Antibody Fv replacements at an excisionase interface

The target is an excisionase from Comamonadaceae, possibly a single domain of the protein.

Target sequence: MKHTETSETRADANVPALGPEWIRAEKYFELTGTPVETVRHYKKQGWWLPGKHIATVANRLHVNIKEADAWISKQAKNSQRA

Starting Fv, numbered sequentially along each chain: VH: EVQLQQSGAELVKPGASVKLSCTASGFTVTDYFMHWVKQRPEQGLEWIGRILLEYKIIKYDPKFQGKATITADTSSNTAYLQLSSLTSEDTAVYYCARIFVSNYWGQGTTLTVSS VL: DIVLTQSQKFMSTSVGDRVSVTCKASQNIMSFFAWYQQKPGQSPKALIYSASKRHSGVPDRFTGSGSGTDFTLTISNVQSEDLAEYFCQQNLGESYTFGGGTKLEIK

Backbone model:
Amino acid sequence: MKHTETSETRADANVPALGPEWIRAEKYFELTGTPVETVRHYKKQGWWLPGKHIATVANRLHVNIKEADAWISKQAKNSQRA
Amino acid sequence: EVQLQQSGAELVKPGASVKLSCTASGFTVTDYFMHWVKQRPEQGLEWIGRILLEYKIIKYDPKFQGKATITADTSSNTAYLQLSSLTSEDTAVYYCARIFVSNYWGQGTTLTVSS
Amino acid sequence: DIVLTQSQKFMSTSVGDRVSVTCKASQNIMSFFAWYQQKPGQSPKALIYSASKRHSGVPDRFTGSGSGTDFTLTISNVQSEDLAEYFCQQNLGESYTFGGGTKLEIK
Repeated sequence: MKHTETSETRADANVPALGPEWIRAEKYFELTGTPVETVRHYKKQGWWLPGKHIATVANRLHVNIKEADAWISKQAKNSQRA
Repeated sequence: EVQLQQSGAELVKPGASVKLSCTASGFTVTDYFMHWVKQRPEQGLEWIGRILLEYKIIKYDPKFQGKATITADTSSNTAYLQLSSLTSEDTAVYYCARIFVSNYWGQGTTLTVSS
Repeated sequence: DIVLTQSQKFMSTSVGDRVSVTCKASQNIMSFFAWYQQKPGQSPKALIYSASKRHSGVPDRFTGSGSGTDFTLTISNVQSEDLAEYFCQQNLGESYTFGGGTKLEIK
């Protein structure tokens, strides 16, 4: 049996268990050209949400590559709004 | 040394299919987004799509949906572009690339579709 | 989808000049934008990513600027080897569309 309640309940309530789609922000930069500073900016602005687009594990920033890609695509549609 | 080596020129008939290859050295092709770009004389560059096989992410420009199929194979370290139902509009040079932070391009493959 | 327009298809300049290549997006693309150079007979080469960041090995005379809808590639102190076609590209949408290109001629 896994003991997820004791290790994941305190500050990490909004952070899912990291799966294969979660990559270090430095790797995300290597793959997409998005600077780590830009990822931090998106977090600070509340555009990328803990537990959905980003997560901090052991003081290392991670990005969900599929959720980030979906968010970027949605911005193209949203920028067409009046 | 990072290199992308593309397959040789192709001359094919309308209605046929073709599979173009792009073999990487110096890195594992499935660990990076591999992009495909079409270039026709005087038409400029057209983005076809990209693949990141490690995370099963594949995307196409809508104009190439149904025309192009992008795949990659870890054992041969090769990315592929398959084009179906060829017409004269498919006559072009096709590039594979690992871009944005990286700047690696294949030499291009010339495809000629002619009766 | 997102259209990029390079209104100047051809430009002519001289060695030592300063020239600007422009690109306009049909919608706000923030800084999800890049510049490419293609010299005659060669594959394309990336110059600028994230609108203003130079790729490794790109000379300082190449400067990218702009955000949103209006982007500019400026070449200071133009050199004879800058003879090329220059393309813009956006990477915000589902498709990473290119502009139509600007051919730079050096006298």

All structures and binding outcomes here are computed predictions, and none has been measured.

1. The mutant combining heavy-chain Y55F and V101Q looks, by prediction, like neither a better nor a worse binder than the reference, which is the best design so far and at this point the starting Fv. In CDR-H2, F55 keeps the tyrosine's contacts with target P20, E21 and I23 and also reaches I65, so the hydroxyl seems dispensable for them. In CDR-H3, Q101 lies against target F29 and G33, as valine does, and extends to E30. The added contacts bring no net benefit, and neither replacement is kept.

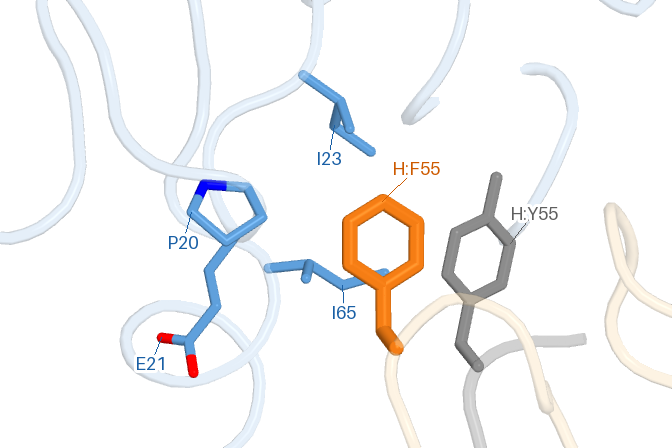
Heavy-chain Y55F with target P20, E21, I23 and I65; in the close-ups, the old side chain is gray, the new one orange and the target's residues blue. The close-ups each come from a single predicted structure, whose polar contacts are dashed; the description keeps to bonds found in a majority of the models.

2. For heavy-chain Y32R with V101D, the computed result is a loss of binding relative to the reference. Y32 in CDR-H1 normally hydrogen-bonds to target E30 and rests against E30 and L31, while V101 covers F29 and G33. The mutant cannot be placed reliably on the target, so its contacts are unknown. Losing the aromatic ring could be costly, as could putting a carboxylate near target F29 and E30, but the two effects cannot be separated. Both replacements are dropped.

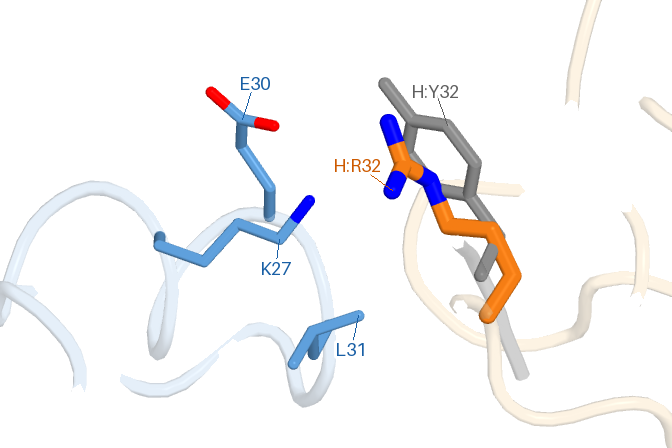
Heavy-chain Y32R with target K27, E30 and L31.

3. In the light-chain G93L mutant, predicted recognition of the target is intact. The CDR-L3 glycine only grazes target S73 and A76, whereas leucine lies against I72, Q75 and A76, and light-chain F32 gains T34 and T38. In exchange, light-chain Q27 and N28 lose their hydrogen bonds to target A76 and S79, and heavy-chain F33 leaves I65. The gains and losses plausibly cancel, and glycine stays.

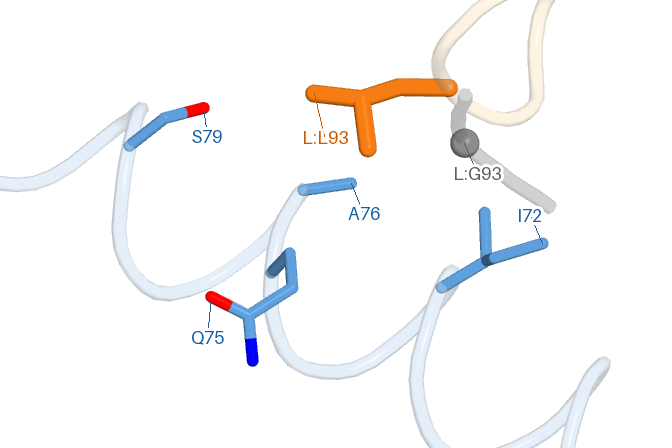
Light-chain G93L with target I72, Q75, A76 and S79.

4. Heavy-chain V101Y together with light-chain Y96F is predicted to be binding-neutral. Y101 retains target F29 and trades G33 for E30. In CDR-L3, the marginal contact of Y96 with target D69 disappears with the hydroxyl, and light-chain M30 loses Q75. Heavy-chain position 101 appears to accommodate uncharged side chains of quite different sizes, although each has been tried with a second replacement. The reference is unchanged.

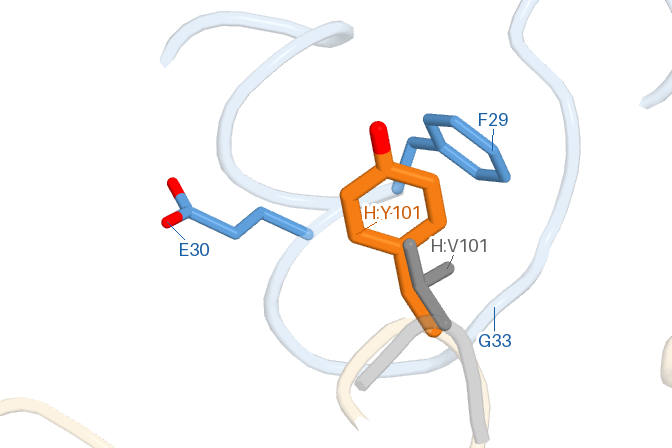
Heavy-chain V101Y with target F29, E30 and G33.

5. The light-chain Y49V mutant looks about as good a binder as the reference in the model. This framework tyrosine lies against target F29, but the shorter valine makes no persistent contact with the target, and heavy-chain V101 also loses G33. The contact between the two aromatic rings therefore seems to contribute little. The replacement is not carried forward.

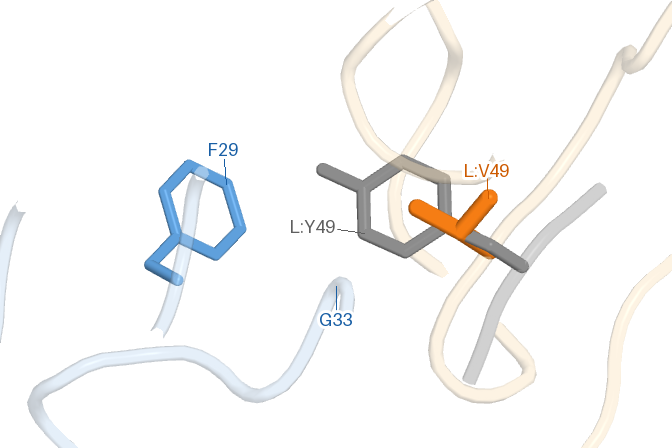
Light-chain Y49V with target F29 and G33.

6. With light-chain Y49L, computed binding is on a par with the reference. Leucine is longer than valine, yet it too fails to hold target F29, and heavy-chain V101 again loses G33. The agreement between the two mutants suggests that this position tolerates an aliphatic side chain without profiting from one. Tyrosine remains.

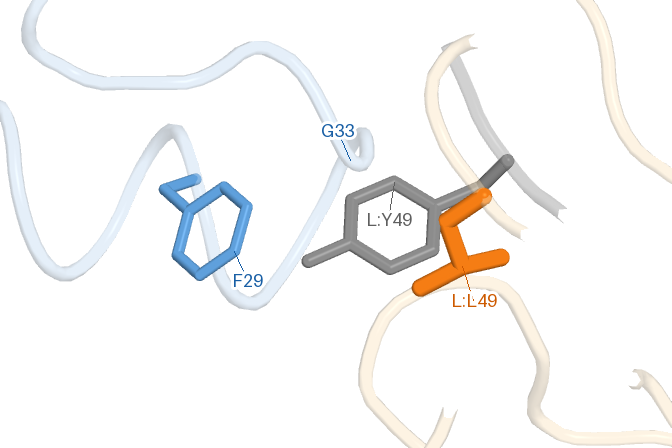
Light-chain Y49L with target F29 and G33.

7. In the heavy-chain D31K mutant, recognition of the target is predicted to be better. The CDR-H1 aspartate only brushes target K27 and L31, and the lysine only brushes L31, so direct contacts do not explain the gain. A longer-range electrostatic effect is possible, since the charge is reversed in the loop that faces target E30, but no new salt bridge appears. This mutant becomes the reference.

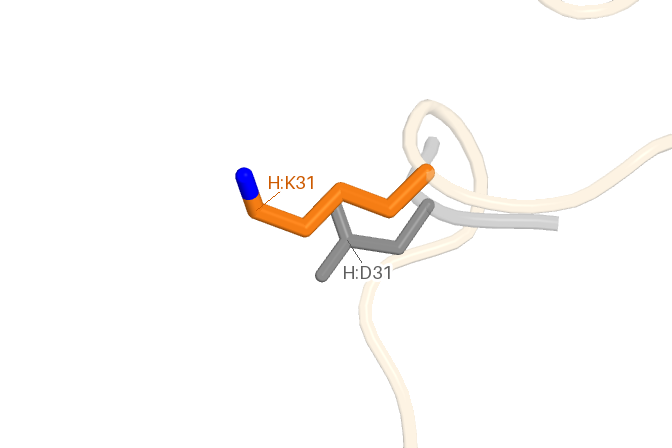
Heavy-chain D31K, with no target residue near enough to be drawn.

8. Heavy-chain F100G neither helps nor hinders predicted binding. The CDR-H3 phenylalanine rests on target T32, whereas glycine makes only glancing contact with the stretch from E30 to G33. Its neighbour, heavy-chain V101, gives up G33 but now meets E30 and forms a backbone-to-backbone hydrogen bond with it. A more flexible loop may compensate through its main chain for the missing ring. F100 is retained.

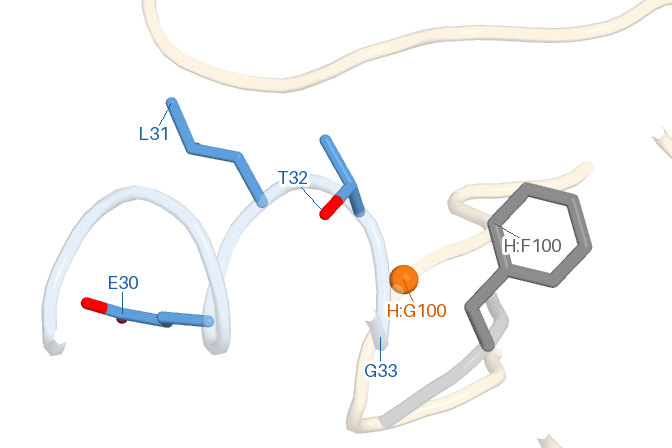
Heavy-chain F100G with target E30, L31, T32 and G33.

9. The light-chain G93R mutant is predicted to be a worse binder than the reference. Arginine lies against target A76, which glycine hardly reaches, but finds no salt-bridge partner. Light-chain Q27 loses its hydrogen bond to the A76 backbone, light-chain F32 loses I72, and heavy-chain L52's loop-mate I57 loses K66. Light-chain E94 also comes close to target D69, pairing like charges. The long, charged side chain probably disturbs how the Fv sits on this helix, and it is discarded.

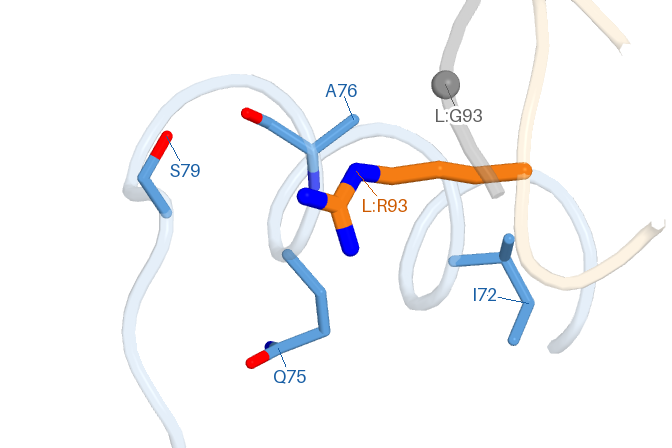
Light-chain G93R with target I72, Q75, A76 and S79.

10. For heavy-chain I57L, the result is a large gain in computed binding over the reference. Both isoleucine and leucine at this CDR-H2 position lie against target I65 and K66, and nearby heavy-chain Y55 actually loses P20 and I23, so the contacts alone do not account for the improvement. Leucine branches farther from the backbone, which may fit better against I65 and the aliphatic stem of K66. The reference now carries heavy-chain D31K and I57L.

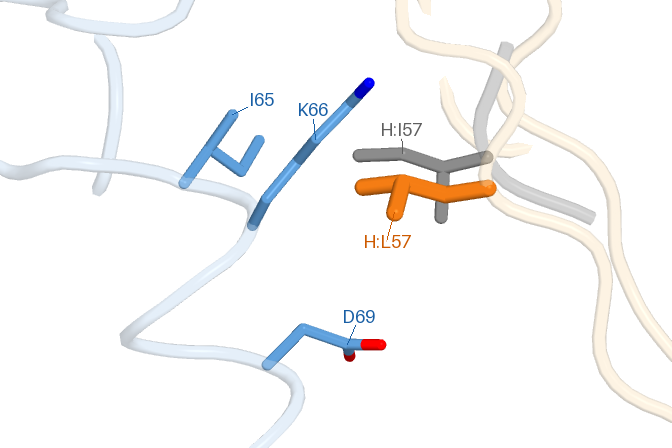
Heavy-chain I57L with target I65, K66 and D69.

11. In the heavy-chain L52V mutant, predicted recognition of the target is far poorer. L52 in CDR-H2 makes only light contact with target L31 and I65, and valine has no lasting contact at all. Heavy-chain Y55 meanwhile exchanges E21 for I23. These changes look small beside the outcome. Leucine may fill space between the two hydrophobic target residues or support the shape of its own loop, in ways that a shorter, beta-branched residue cannot. L52 stays.

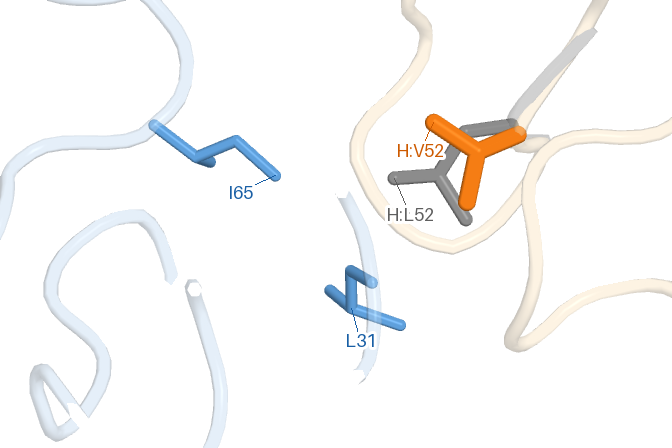
Heavy-chain L52V with target L31 and I65.

12. Light-chain L92F is predicted to hinder binding. The CDR-L3 leucine lies against target Q75 and A76; phenylalanine keeps both and adds I72, while light-chain Q27 gains S79. The wider contact does not explain the loss, though a rigid, flat ring may suit this helical surface less well than leucine does. The replacement is rejected.

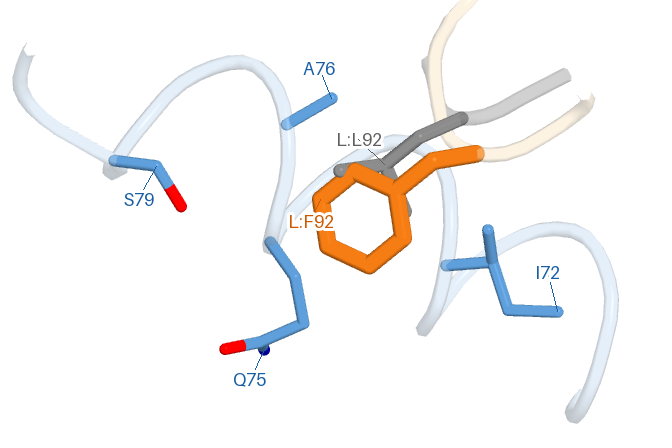
Light-chain L92F with target I72, Q75, A76 and S79.

13. Light-chain G93L, now made alongside heavy-chain D31K and I57L, looks like a far worse binder than the reference in the prediction. In this reference, G93 forms a backbone-to-backbone hydrogen bond with target I72. Leucine loses that bond and lies against Q75 and A76 instead, and light-chain K53 loses its salt bridge to E37. New contacts with target T32, from heavy-chain F100 and through a hydrogen bond from light-chain N91, do not compensate. The same replacement is neutral in mutant 3, whose reference lacks the bond to I72, so glycine probably matters most once the loop approaches the helix closely. It is kept.

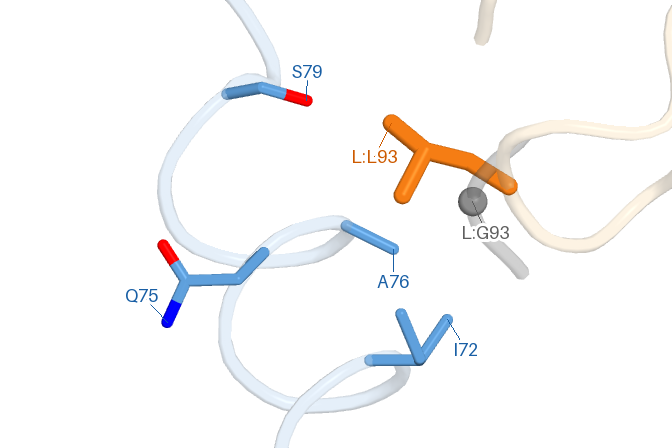
Light-chain G93L with target I72, Q75, A76 and S79, the earlier binder being superimposed on the new pose.

14. For heavy-chain V101P with light-chain E94L, the modelled result is a gain in binding over the reference. Proline lies against target E30 in place of valine's F29 and G33. Heavy-chain F100 now covers T32 and G33, and heavy-chain Y55 regains I23. Light-chain position 94 only skims target S73 as either glutamate or leucine. Proline may stiffen CDR-H3 in a useful shape, and leucine removes a negative charge that can approach target D69, but neither replacement is tested alone. Both enter the reference.

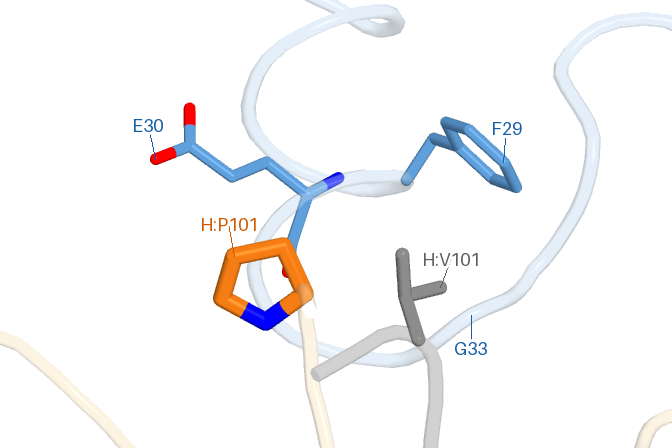
Heavy-chain V101P with target F29, E30 and G33.

15. In the mutant combining heavy-chain F100G and light-chain K53N, predicted recognition is poorer. Glycine only grazes target L31, T32 and G33, where the ring covers the latter two, and asparagine in CDR-L2 loses the lysine's salt bridge to E37. Heavy-chain P101 gains F29 and G33, and light-chain L92 gains A76. However, heavy-chain K59 loses its salt bridge to D69 and its hydrogen bond to S73, and light-chain F32 leaves Y42. The neutral outcome of F100G in mutant 8 casts suspicion on K53N, but the loop has since acquired a proline, so the cause remains open. Neither replacement is kept.

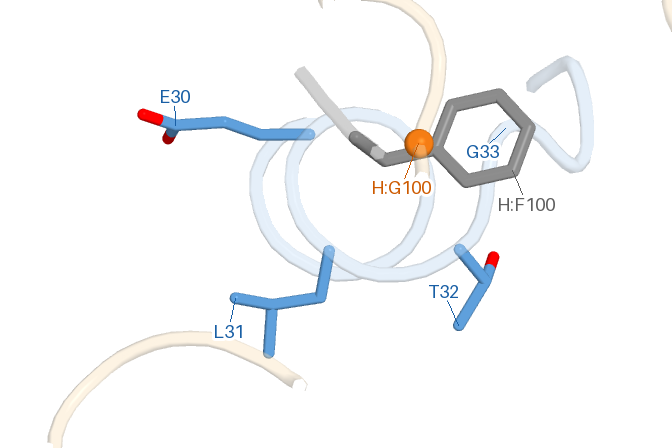
Heavy-chain F100G with target E30, L31, T32 and G33.

The best design overall is mutant 14, which carries heavy-chain D31K, I57L and V101P and light-chain E94L. It is predicted to bind far better than the starting Fv, and its interface is modelled with confidence.

Final sequence: VH: EVQLQQSGAELVKPGASVKLSCTASGFTVTKYFMHWVKQRPEQGLEWIGRILLEYKLIKYDPKFQGKATITADTSSNTAYLQLSSLTSEDTAVYYCARIFPSNYWGQGTTLTVSS VL: DIVLTQSQKFMSTSVGDRVSVTCKASQNIMSFFAWYQQKPGQSPKALIYSASKRHSGVPDRFTGSGSGTDFTLTISNVQSEDLAEYFCQQNLGLSYTFGGGTKLEIK

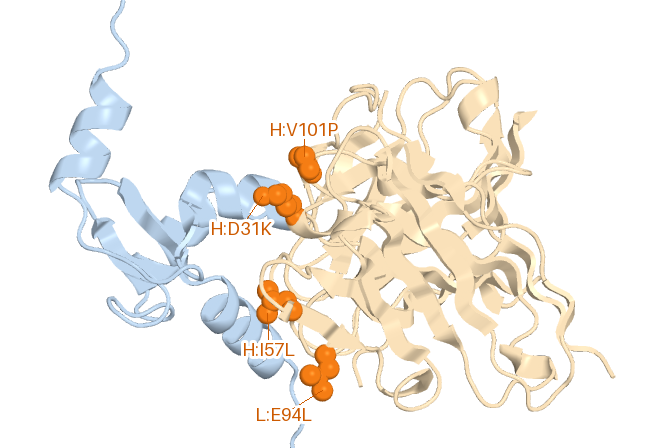
The whole final complex, with the target in pale blue, the binder in pale orange and the side chains that differ from the start as orange spheres.

The predictions favor a binder that fits closely along the target from I65 to Q75 while also holding the stretch from F29 to E37. On the first surface, they favor leucine at heavy-chain 57 against I65 and K66, leucine at heavy-chain 52 near L31 and I65, and an aromatic residue at heavy-chain 55 over E21, I23 and I65. Leucine at light-chain 92 meets Q75, and glycine at light-chain 93 lets the backbone bond to I72. Light-chain F32 covers Y42 and I72 and light-chain M30 covers W47, although neither is varied here.

On the second surface, heavy-chain Y32 hydrogen-bonds to E30, heavy-chain F100 and P101 cover T32, G33 and E30, and light-chain S50 bonds to the G33 backbone. Light-chain 49 is permissive. Positive side chains meet the target's acidic residues, with heavy-chain R50 and K59 at D69 and light-chain K53 at E37. Lysine is also preferred to aspartate at heavy-chain 31, and heavy-chain P101 and light-chain L94 are supported as a pair.

The predictions disfavor shortening heavy-chain L52 to valine, enlarging light-chain L92 to phenylalanine and putting a bulky residue at light-chain 93. They also count against heavy-chain Y32R combined with V101D, and heavy-chain F100G combined with light-chain K53N. On this target, the shape of a side chain appears to matter more than how many residues it touches.